# Mutations in a nanobody against a SpoVG family protein

Target, a SpoVG family protein (possibly one domain of it), numbered along the chain shown: MSIECIKFQSVNKGTFIGYADFYIPKTGLEIYGCQLFQKDGKRWINMPAREYAGEQGEKKYAPHLRYRDPAHKELFNEYALKAIDKKCAELASQSATKPPMEEVPF

Starting binder, a nanobody numbered sequentially from its first residue: QVQLVESGGGLVQAGGSLRLSCAASGITVSDNILAWYRQDPGKQRALVARIFTAGVTNYDDSVKGRFTISRDNAKNTVHLQMNSLKPEDTAVYYCNAFDYSRATAYWGQGTQVTVSS

Structure prediction before any mutation:
Amino acid sequence: MSIECIKFQSVNKGTFIGYADFYIPKTGLEIYGCQLFQKDGKRWINMPAREYAGEQGEKKYAPHLRYRDPAHKELFNEYALKAIDKKCAELASQSATKPPMEEVPF
Amino acid sequence: QVQLVESGGGLVQAGGSLRLSCAASGITVSDNILAWYRQDPGKQRALVARIFTAGVTNYDDSVKGRFTISRDNAKNTVHLQMNSLKPEDTAVYYCNAFDYSRATAYWGQGTQVTVSS
Repeated sequence: MSIECIKFQSVNKGTFIGYADFYIPKTGLEIYGCQLFQKDGKRWINMPAREYAGEQGEKKYAPHLRYRDPAHKELFNEYALKAIDKKCAELASQSATKPPMEEVPF
Repeated sequence: QVQLVESGGGLVQAGGSLRLSCAASGITVSDNILAWYRQDPGKQRALVARIFTAGVTNYDDSVKGRFTISRDNAKNTVHLQMNSLKPEDTAVYYCNAFDYSRATAYWGQGTQVTVSS
């Protein structure tokens, strides 16, 4: 399975690192607003969800998307995390794209 | 205020070894992407080695098997062990970090490595 990260946007609120948008070429599907979490060196992706209030006013979330098979969810998480890392590594590399200023023009 | 400070560069004979160190502040090395780049005169900085949060590493083909990137989470440092050095490894080496919490990259000031024949 191939997954591309279209966009990564940092939030940095506790364990919630940011939002990521994905493109899955095999299906043609784009998924917006997935959430990246990190705690104790472990990372995971949650599907886009709407927030609602529980009976005692606590925050709860209903996902808009889910995989029926847990094994497919694990595979998606594996490839989605790799896609985010690739996107962020590309952003890091782009910061190295200053014009060749030491190159003598000629 | 993220700061990366390289050290450990210098002059070494071909076949020798150097160990570069990058001390990070304002960013946690275990939570972010850390890398070493090199810059030749008049060229863009080129990736040498990268380490991801999960510990996965990438290397440029020219250094694979000779260089090892690693990190020390307790000291918040990243290292590049450079073995079997060749004159073509001569360059300024930069520490680079991508900070997920700010979605941006930071650079050190660079350290010169010179390999003589």

The structures here are computed models, and whether each mutation helps or hurts binding is likewise a computed prediction that no measurement has confirmed.

## 1. F52Y and N96K

Phe52, in the binder's CDR2, packs against Asp85 and Ala89 of the target. Asn96, in CDR3, makes only slight contact with target residues Ala92 and Ser95. The candidate gives Phe52 a hydroxyl and replaces Asn96 with a longer, positively charged lysine.

The pair is expected to weaken binding, and by a wide margin, so the incumbent stays. The model finds no reliable placement for the candidate, leaving no new contacts to read. One possible reason is that the added polarity and charge suit this largely nonpolar patch poorly; the two mutations cannot be separated.

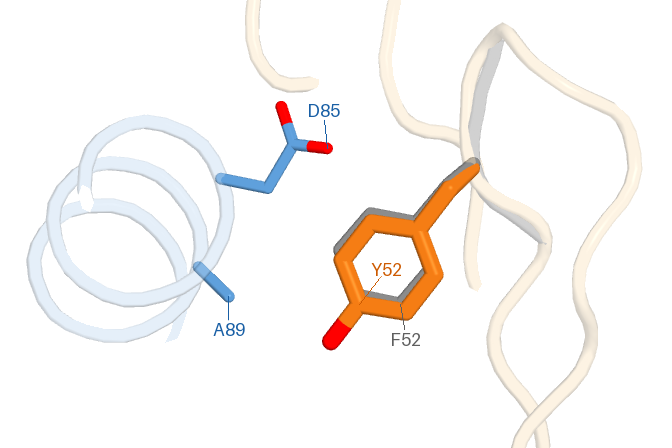
F52Y laid onto the earlier design's pose, with the old side chain in gray, the new one in orange and target residues Asp85 and Ala89 in blue. Here and below, any dashes link polar atoms that lie close in one sampled model; the text counts only contacts that most of the models share.

## 2. Y100M and S101N

Both residues sit in CDR3. Tyr100 packs on the target's Phe8 and Cys88 and hydrogen-bonds to Asp85. Ser101 packs on Asn12, and its backbone hydrogen-bonds to Ser10. Methionine keeps bulk at 100 but is neither aromatic nor able to make tyrosine's hydroxyl hydrogen bond; asparagine is a larger polar residue than serine.

Swap in Y100M and S101N and the binder ends up, by prediction, a far weaker binder. The incumbent is retained. The binding pose is no longer dependable. Losing the tyrosine hydroxyl near Asp85 is a plausible contributor, though S101N may share the blame.

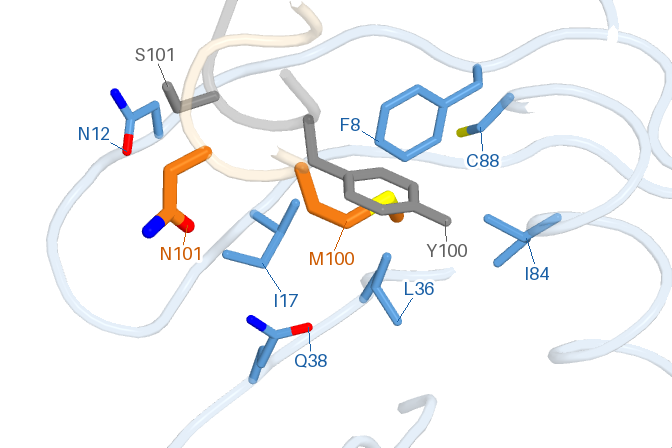
Y100M and S101N, shown with target residues including Phe8, Asn12, Ile84 and Cys88.

## 3. I33Y and F98L

Ile33 in CDR1 packs on the target's Cys88 and Ala89. Phe98 in CDR3 packs on Cys88, Leu91 and Ala92. The candidate puts a larger, partly polar aromatic at 33 and a smaller, non-aromatic side chain at 98.

If you make these two mutations in this binder, predicted binding to the target goes down sharply, and the incumbent carries on. The candidate has no trustworthy pose. The swap redistributes bulk between neighboring contacts on the same helix, which may spoil the fit, but the pair does not show which change matters more.

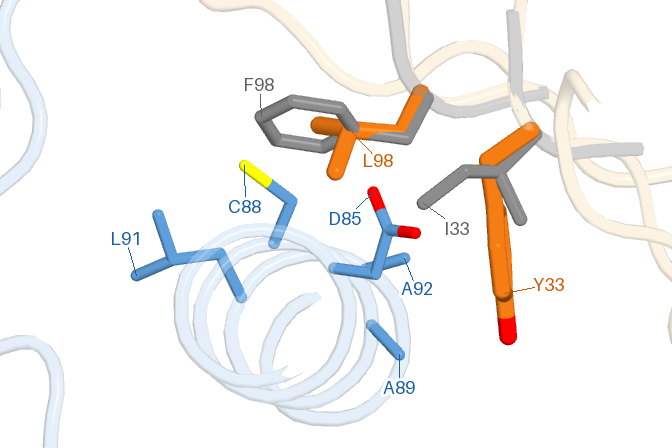
I33Y and F98L laid onto the earlier design's pose, near target residues Asp85, Cys88, Ala89, Leu91 and Ala92.

## 4. I33D and F98L

The same two binder positions change again, from the same incumbent. Ile33 still begins on Cys88 and Ala89, and Phe98 on Cys88, Leu91 and Ala92. Leucine returns at 98, while 33 now receives a small, negatively charged aspartate.

I33D and F98L in the binder, when compared with the incumbent, produce much looser predicted binding. Neither mutation is kept. Again the model cannot settle the complex. A negative charge is a likely poor match for the nonpolar contacts at 33, and target residue Asp85 lies nearby, but F98L is also present.

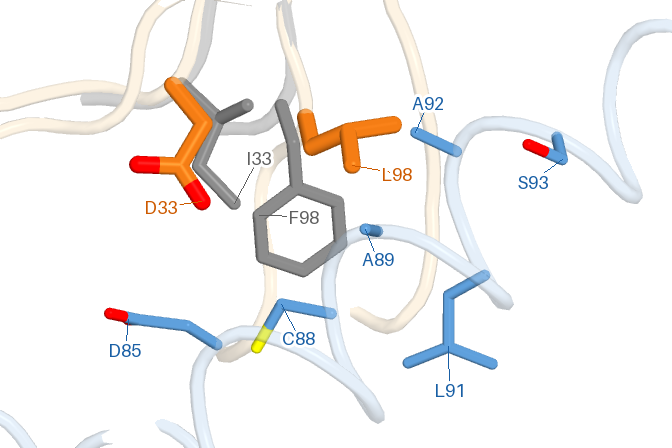
I33D and F98L laid onto the earlier design's pose, near target residues Asp85, Cys88, Ala89, Leu91, Ala92 and Ser93.

## 5. D31G and A103I

Asp31 in CDR1 hydrogen-bonds to the target's Gln38. Ala103 in CDR3 packs on Phe8. Glycine removes the side chain at 31, whereas isoleucine adds nonpolar bulk at 103.

With D31G and A103I applied, binding to the target is presumably greatly reduced, and the incumbent is unchanged. No firm set of contacts emerges. Glycine cannot replace a side-chain contact with Gln38, and isoleucine may be too large beside Phe8; either or both could contribute.

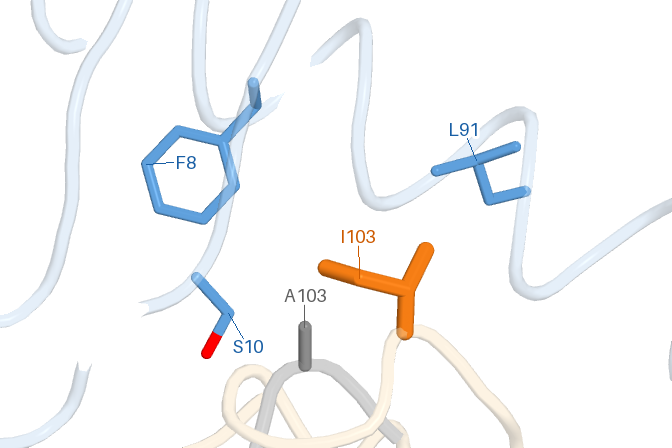
A103I, with target residues Phe8, Ser10 and Leu91.

## 6. F98Y and S101G

Phe98 packs on the target's Cys88, Leu91 and Ala92, while Ser101 packs on Asn12 and reaches Ser10 through a backbone hydrogen bond. Both are CDR3 residues. Tyrosine preserves the aromatic ring at 98 and adds a hydroxyl; glycine strips the side chain from 101.

The F98Y and S101G candidate loses much of its predicted affinity, leaving the incumbent in place. Its interface cannot be modeled with confidence. The new hydroxyl may be unwelcome among nonpolar neighbors, while glycine could make the loop more flexible. The effects are not isolated.

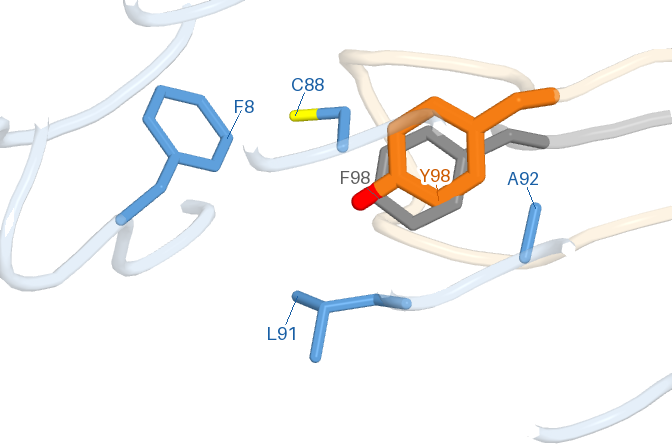
F98Y, with target residues Phe8, Cys88, Leu91 and Ala92.

## 7. A103F

This candidate changes one residue. Ala103, in CDR3, packs its small side chain on the target's Phe8. Phenylalanine offers a much larger aromatic surface at the same point.

A103F is expected to weaken binding severely, and the incumbent remains. The predicted complex loses its dependable pose. With no second mutation to share the effect, the result points to position 103 itself. The likeliest reading is that phenylalanine is too bulky here, even though it could in principle stack with another aromatic residue.

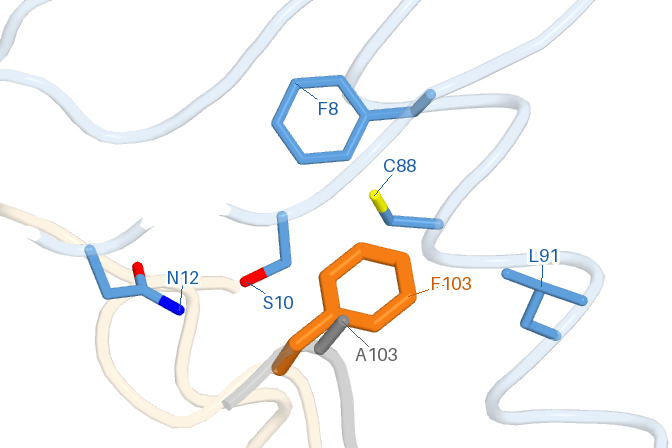
A103F, with target residues Phe8, Ser10, Asn12, Cys88 and Leu91.

## 8. N58E

Asn58 lies in CDR2 and has no steady contact with the target. Glutamate is slightly longer and replaces a neutral polar group with a negative charge.

Swap in N58E and the binder ends up, by prediction, a stronger binder. The mutation is carried forward in the new incumbent. Glu58 gains no steady target contact either, so the contacts do not explain the improvement. The benefit belongs to this single mutation, but its mechanism remains open.

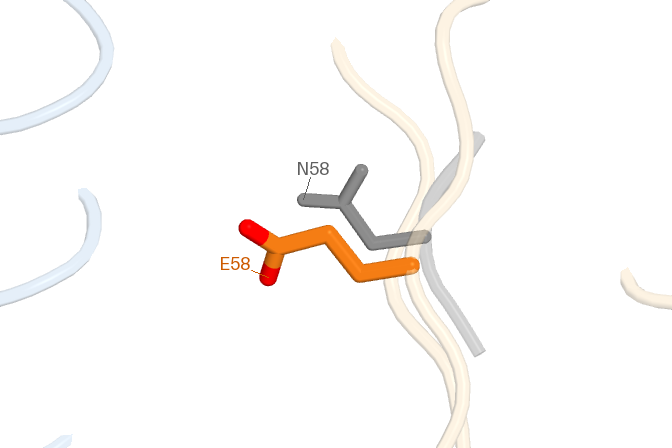
N58E, with no target residue close enough to be drawn.

## 9. Y100H and S101R

In the incumbent, Tyr100 still packs on the target's Phe8 and Cys88 and hydrogen-bonds to Asp85; Ser101 packs on Asn12. At these CDR3 positions, histidine supplies a smaller aromatic ring and arginine a long, positively charged chain.

If you make Y100H and S101R in this binder, predicted binding to the target goes down by a large amount. The incumbent keeps its original pair. No reliable contacts replace the old ones. Arginine's size is a probable difficulty where serine fits, although the change at 100 may also be costly.

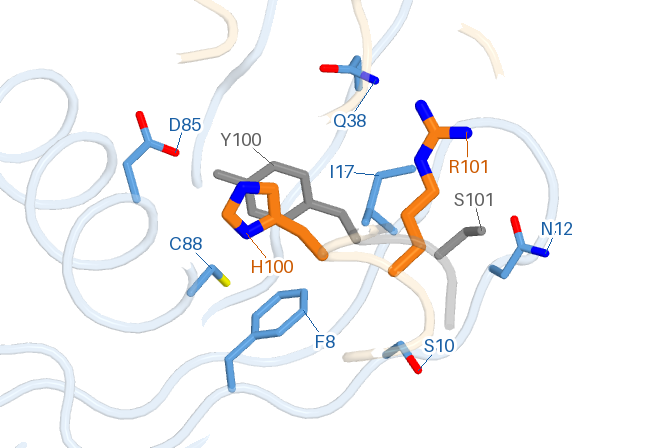
Y100H and S101R laid onto the earlier design's pose, near target residues including Phe8, Asn12, Asp85 and Cys88.

## 10. F98W and A105L

Phe98 packs on the target's Cys88, Leu91 and Ala92. Ala105, also in CDR3, packs on Ala92. Both replacements are larger and largely nonpolar: tryptophan at 98 and leucine at 105.

F98W and A105L in the binder, when compared with the incumbent, produce far looser predicted binding, so neither advances. The model offers no secure arrangement of the interface. Both mutations add bulk around Ala92, and crowding is a reasonable inference, with no way to assign it to one residue.

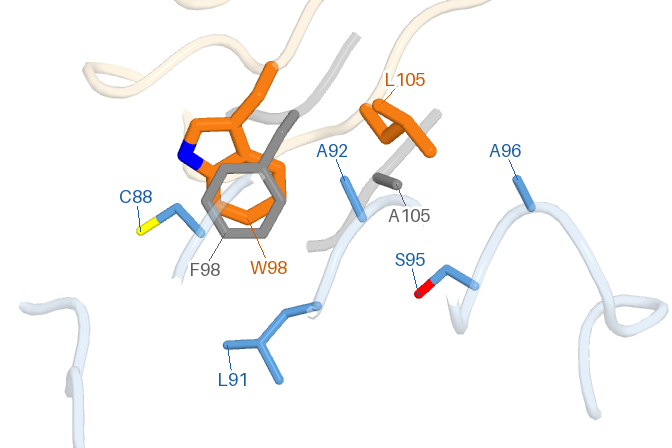
F98W and A105L, with target residues Cys88, Leu91, Ala92, Ser95 and Ala96.

## 11. S30R and D31L

These neighbors sit in CDR1. Ser30 has no steady target contact, while Asp31 packs on Gln38. The candidate introduces a long, positively charged arginine at 30 and exchanges the negative charge at 31 for nonpolar leucine.

With S30R and D31L applied, binding to the target is presumably enhanced, and both mutations enter the new incumbent. Arg30 now lightly touches the target's Asp40 and Gly41, and Leu31 still packs on Gln38. Ile33 loses its packing on Ala89. Attraction between Arg30 and Asp40 may help, but the pair does not divide the credit.

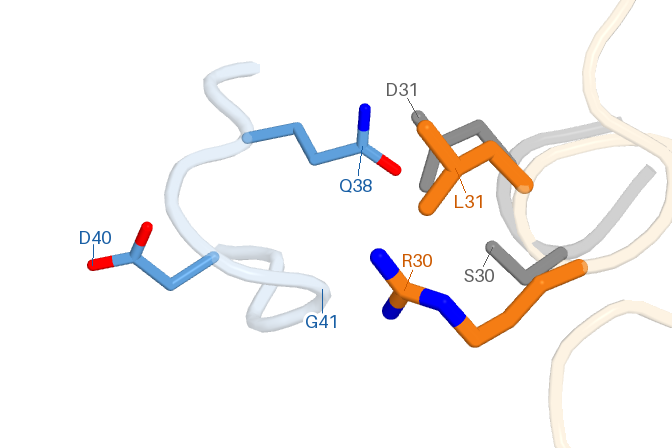
S30R and D31L, with target residues Gln38, Asp40 and Gly41.

## 12. R30S and R50Q

Arg30 in CDR1 makes light contact with the target's Asp40 and Gly41. Arg50 in CDR2 packs on Ala89 and hydrogen-bonds to Ser93. The candidate restores serine at 30 and puts shorter, uncharged glutamine at 50.

The R30S and R50Q candidate loses affinity in the prediction, plainly but less drastically than a collapse of the pose would suggest. The incumbent keeps both arginines. Ser30 has no steady contact, and Gln50 only grazes Ala89. Tyr37 loses its hydrogen bond to Ser93, and Ala103 its packing on Phe8. Ile33 gains packing on Asp85 and Ala89, and the Thr53 backbone gains a hydrogen bond to Asp85, but these gains apparently do not compensate.

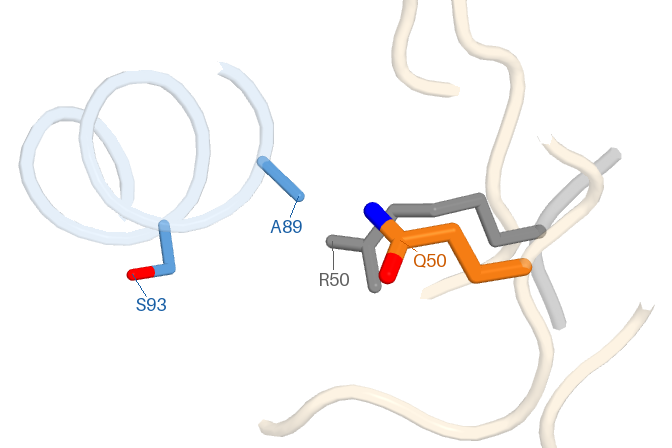
R50Q, with target residues Ala89 and Ser93.

## 13. F98Q and R102Y

Phe98 packs on the target's Cys88, Leu91 and Ala92, and nearby Arg102 makes slight contact with Ser10. In this CDR3 pair, glutamine replaces the aromatic ring with a polar chain, and tyrosine replaces arginine's positive charge with an aromatic side chain.

F98Q with R102Y is expected to weaken binding heavily, and the incumbent stands. The interface has no dependable modeled form. Glutamine is probably a poor substitute for phenylalanine on this nonpolar surface, though R102Y could add to the loss.

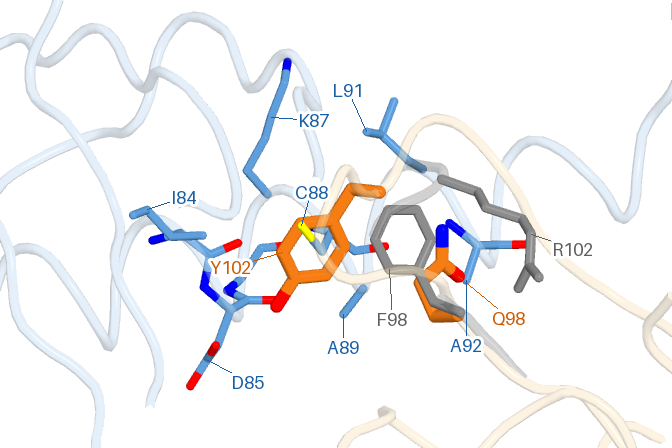
F98Q and R102Y laid onto the earlier design's pose, near target residues including Cys88, Ala89, Leu91 and Ala92.

## 14. I33F and Y100L

Ile33 in CDR1 now packs on the target's Cys88. Tyr100 in CDR3 packs on Phe8 and Cys88 and hydrogen-bonds to Asp85. Phenylalanine enlarges 33 without adding polarity; leucine removes both the ring and the hydroxyl at 100.

Swap in I33F and Y100L and the binder ends up, by prediction, a much weaker binder. The incumbent is not replaced. Its contacts have no reliable counterpart in the candidate. Leucine cannot make tyrosine's hydrogen bond to Asp85, a likely cost, while the larger residue at 33 may also disturb the fit.

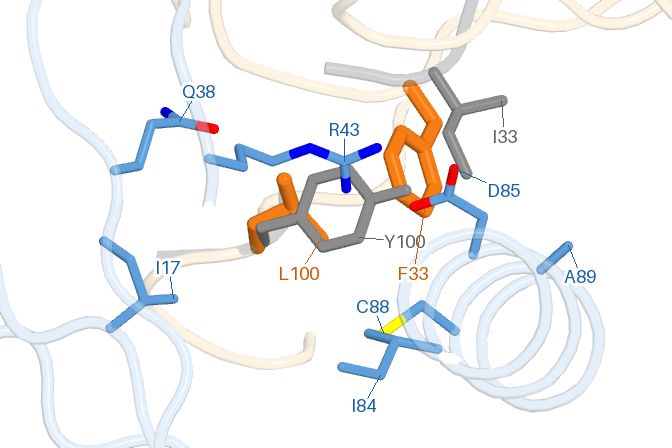
I33F and Y100L, with target residues including Ile84, Asp85, Cys88 and Ala89.

## 15. L31E and A103V

Leu31, in CDR1, packs on the target's Gln38, and Ala103, in CDR3, packs on Phe8. Glutamate brings a negative charge to 31. Valine is only modestly larger than alanine and remains nonpolar.

If you make L31E and A103V in this binder, predicted binding to the target goes down steeply, so both original residues stay in the incumbent. The candidate's pose is unreliable. Even valine's modest extra bulk may be hard to accommodate at 103, but the charge introduced at 31 prevents a firm assignment.

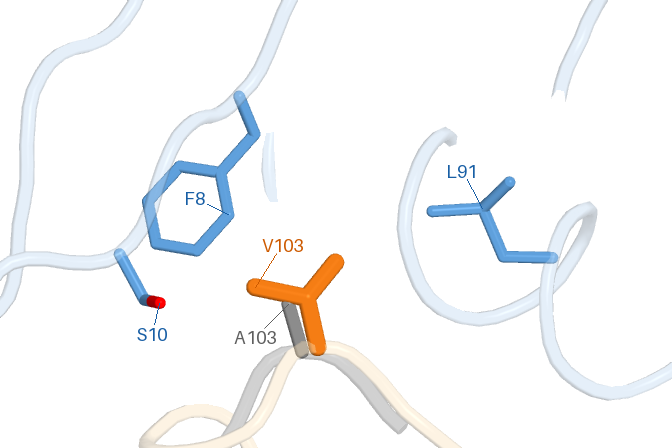
A103V, with target residues Phe8, Ser10 and Leu91.

## 16. A54D and D99S

Ala54 in CDR2 and Asp99 in CDR3 both lack steady target contacts. The candidate adds a negative charge at 54 and removes one at 99, where serine is smaller and neutral.

A54D and D99S in the binder, when compared with the incumbent, produce tighter predicted binding. Both mutations are carried forward. Neither new side chain gains a steady target contact, so the modeled interface gives no clear reason for the improvement, nor does it show which mutation matters.

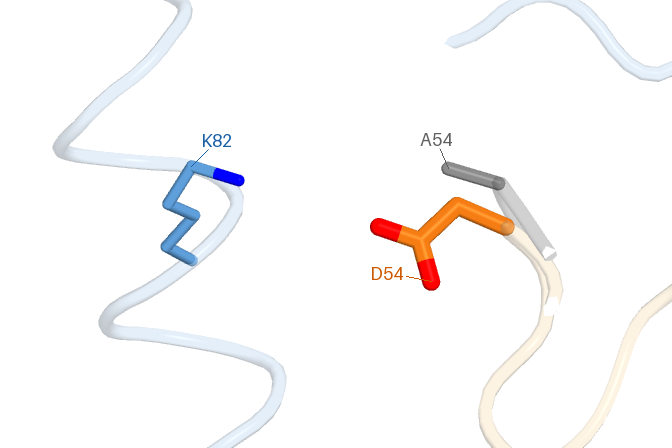
A54D, with target residue Lys82.

## 17. Y100R and A105I

Tyr100 packs on the target's Phe8 and Cys88 and hydrogen-bonds to Asp85; Ala105 packs on Ala92. Both belong to CDR3. Arginine offers a positive charge near Asp85, while isoleucine adds nonpolar bulk at 105.

With Y100R and A105I applied, binding to the target is presumably cut sharply, and the incumbent survives intact. No confident contacts form. A possible charge attraction to Asp85 evidently does not rescue the pair; loss of tyrosine's aromatic packing is one plausible reason, and added bulk at 105 is another.

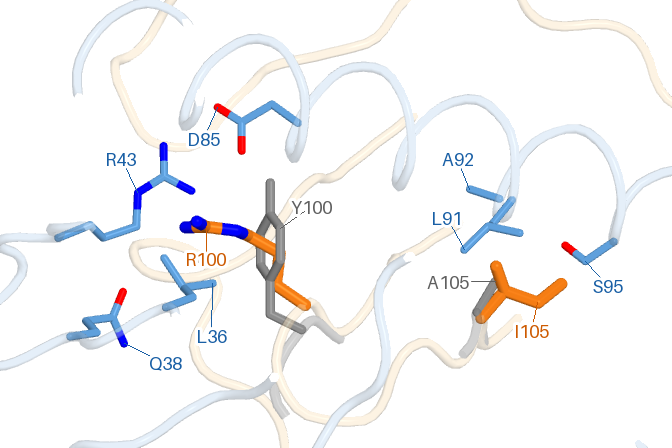
Y100R and A105I laid onto the earlier design's pose, near target residues including Asp85, Leu91, Ala92 and Ser95.

## 18. L31F and F98Y

Leu31 lightly touches the target's Gln38 and Gly41. Phe98 packs on Cys88, Leu91 and Ala92. The candidate places a larger aromatic residue in CDR1 and adds a hydroxyl to the CDR3 ring.

The L31F and F98Y candidate loses a great deal of affinity, according to the prediction, and the incumbent persists. Here the new contacts are visible: Phe31 packs on Gln38 and Gly41, while Tyr98 keeps Cys88 and Ala92 but loses Leu91. The Tyr100 backbone gains a hydrogen bond to Ser10, and Ala103 loses Phe8. Tyrosine's polarity may disfavor the nonpolar site at 98, but the contact changes alone do not account for so large a drop.

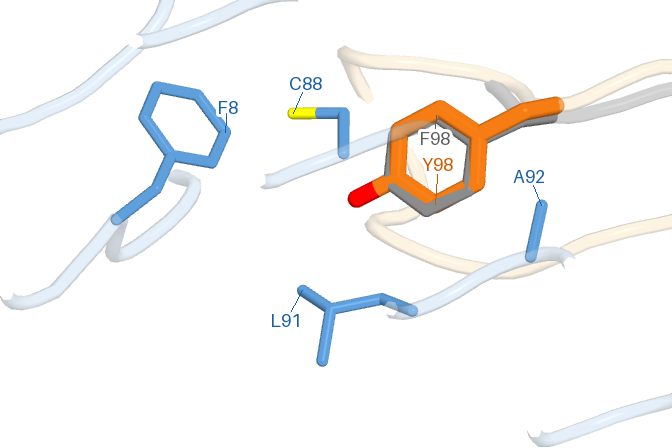
F98Y, with target residues Phe8, Cys88, Leu91 and Ala92.

## 19. T53P and T104Q

Thr53 in CDR2 has slight contact with the target's Arg43. Thr104 in CDR3 has no steady target contact. Proline brings a more rigid, nonpolar residue to 53, and glutamine a longer polar chain to 104.

T53P with T104Q is expected to improve binding, and both mutations join the incumbent. Pro53 now packs on Arg43, Gln104 remains without a steady contact, and Tyr100 gains packing on Ile84. Proline's rigidity may help hold CDR2 in place, but T104Q cannot be excluded as a contributor.

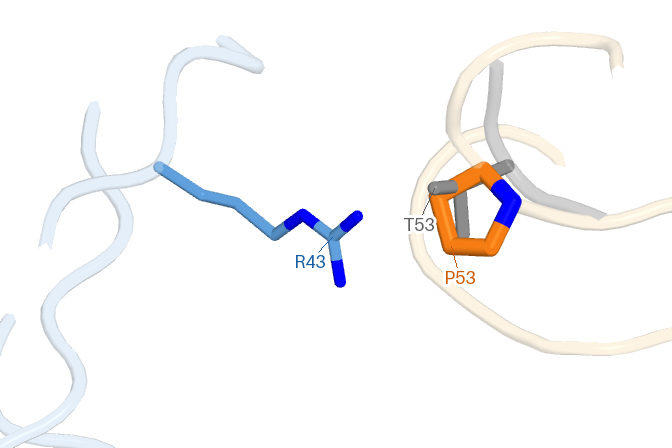
T53P, with target residue Arg43.

## The overall best design

The last incumbent is the best design overall, with predicted binding far stronger than the starting binder's. It carries S30R, D31L, T53P, A54D, N58E, D99S and T104Q.

Final binder: QVQLVESGGGLVQAGGSLRLSCAASGITVRLNILAWYRQDPGKQRALVARIFPDGVTEYDDSVKGRFTISRDNAKNTVHLQMNSLKPEDTAVYYCNAFSYSRAQAYWGQGTQVTVSS

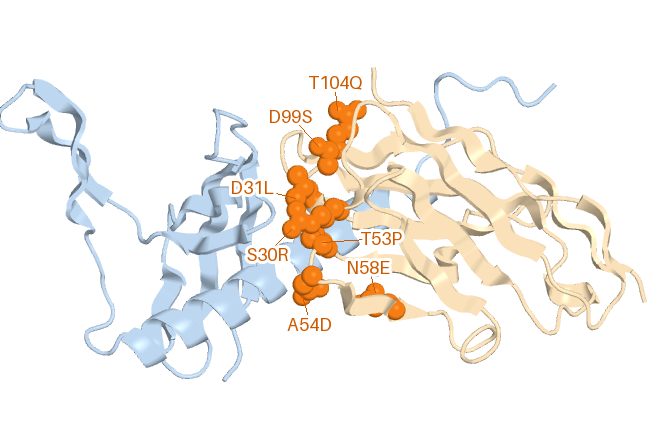
The whole final complex, with the target in pale blue, the binder in pale orange and the side chains that differ from the start as orange spheres.

## What this target wants from a binder

The predictions favor a compact, mostly nonpolar center against the target helix containing Cys88, Ala89, Leu91 and Ala92. Phe98 is its clearest anchor: leucine, tyrosine, tryptophan and glutamine all appear there in much weaker candidates, though always beside another mutation. Ile33 likewise resists tyrosine, aspartate and phenylalanine, with the same caution.

Tyr100 combines aromatic packing with a hydrogen bond to Asp85. Methionine, histidine, leucine and arginine all accompany large predicted losses, so keeping tyrosine is the safer choice. Small residues suit the nearby CDR3 positions: alanine at 103 has the firmest support, because A103F fails alone in the predictions, while serine at 101 and alanine at 105 are supported only by paired changes.

At the edges, the predictions favor arginine at 50, nonpolar leucine at 31 with arginine at 30, and proline at 53 near Arg43, although none of these effects is isolated. Glu58 helps on its own without touching the target. Asp54 deserves caution: it arrives in an improved pair, yet its negative charge sits close to the target's Asp85.

The main things to avoid are extra bulk at 103, polar or charged replacements in the nonpolar center, and the assumption that more contact always means stronger predicted binding.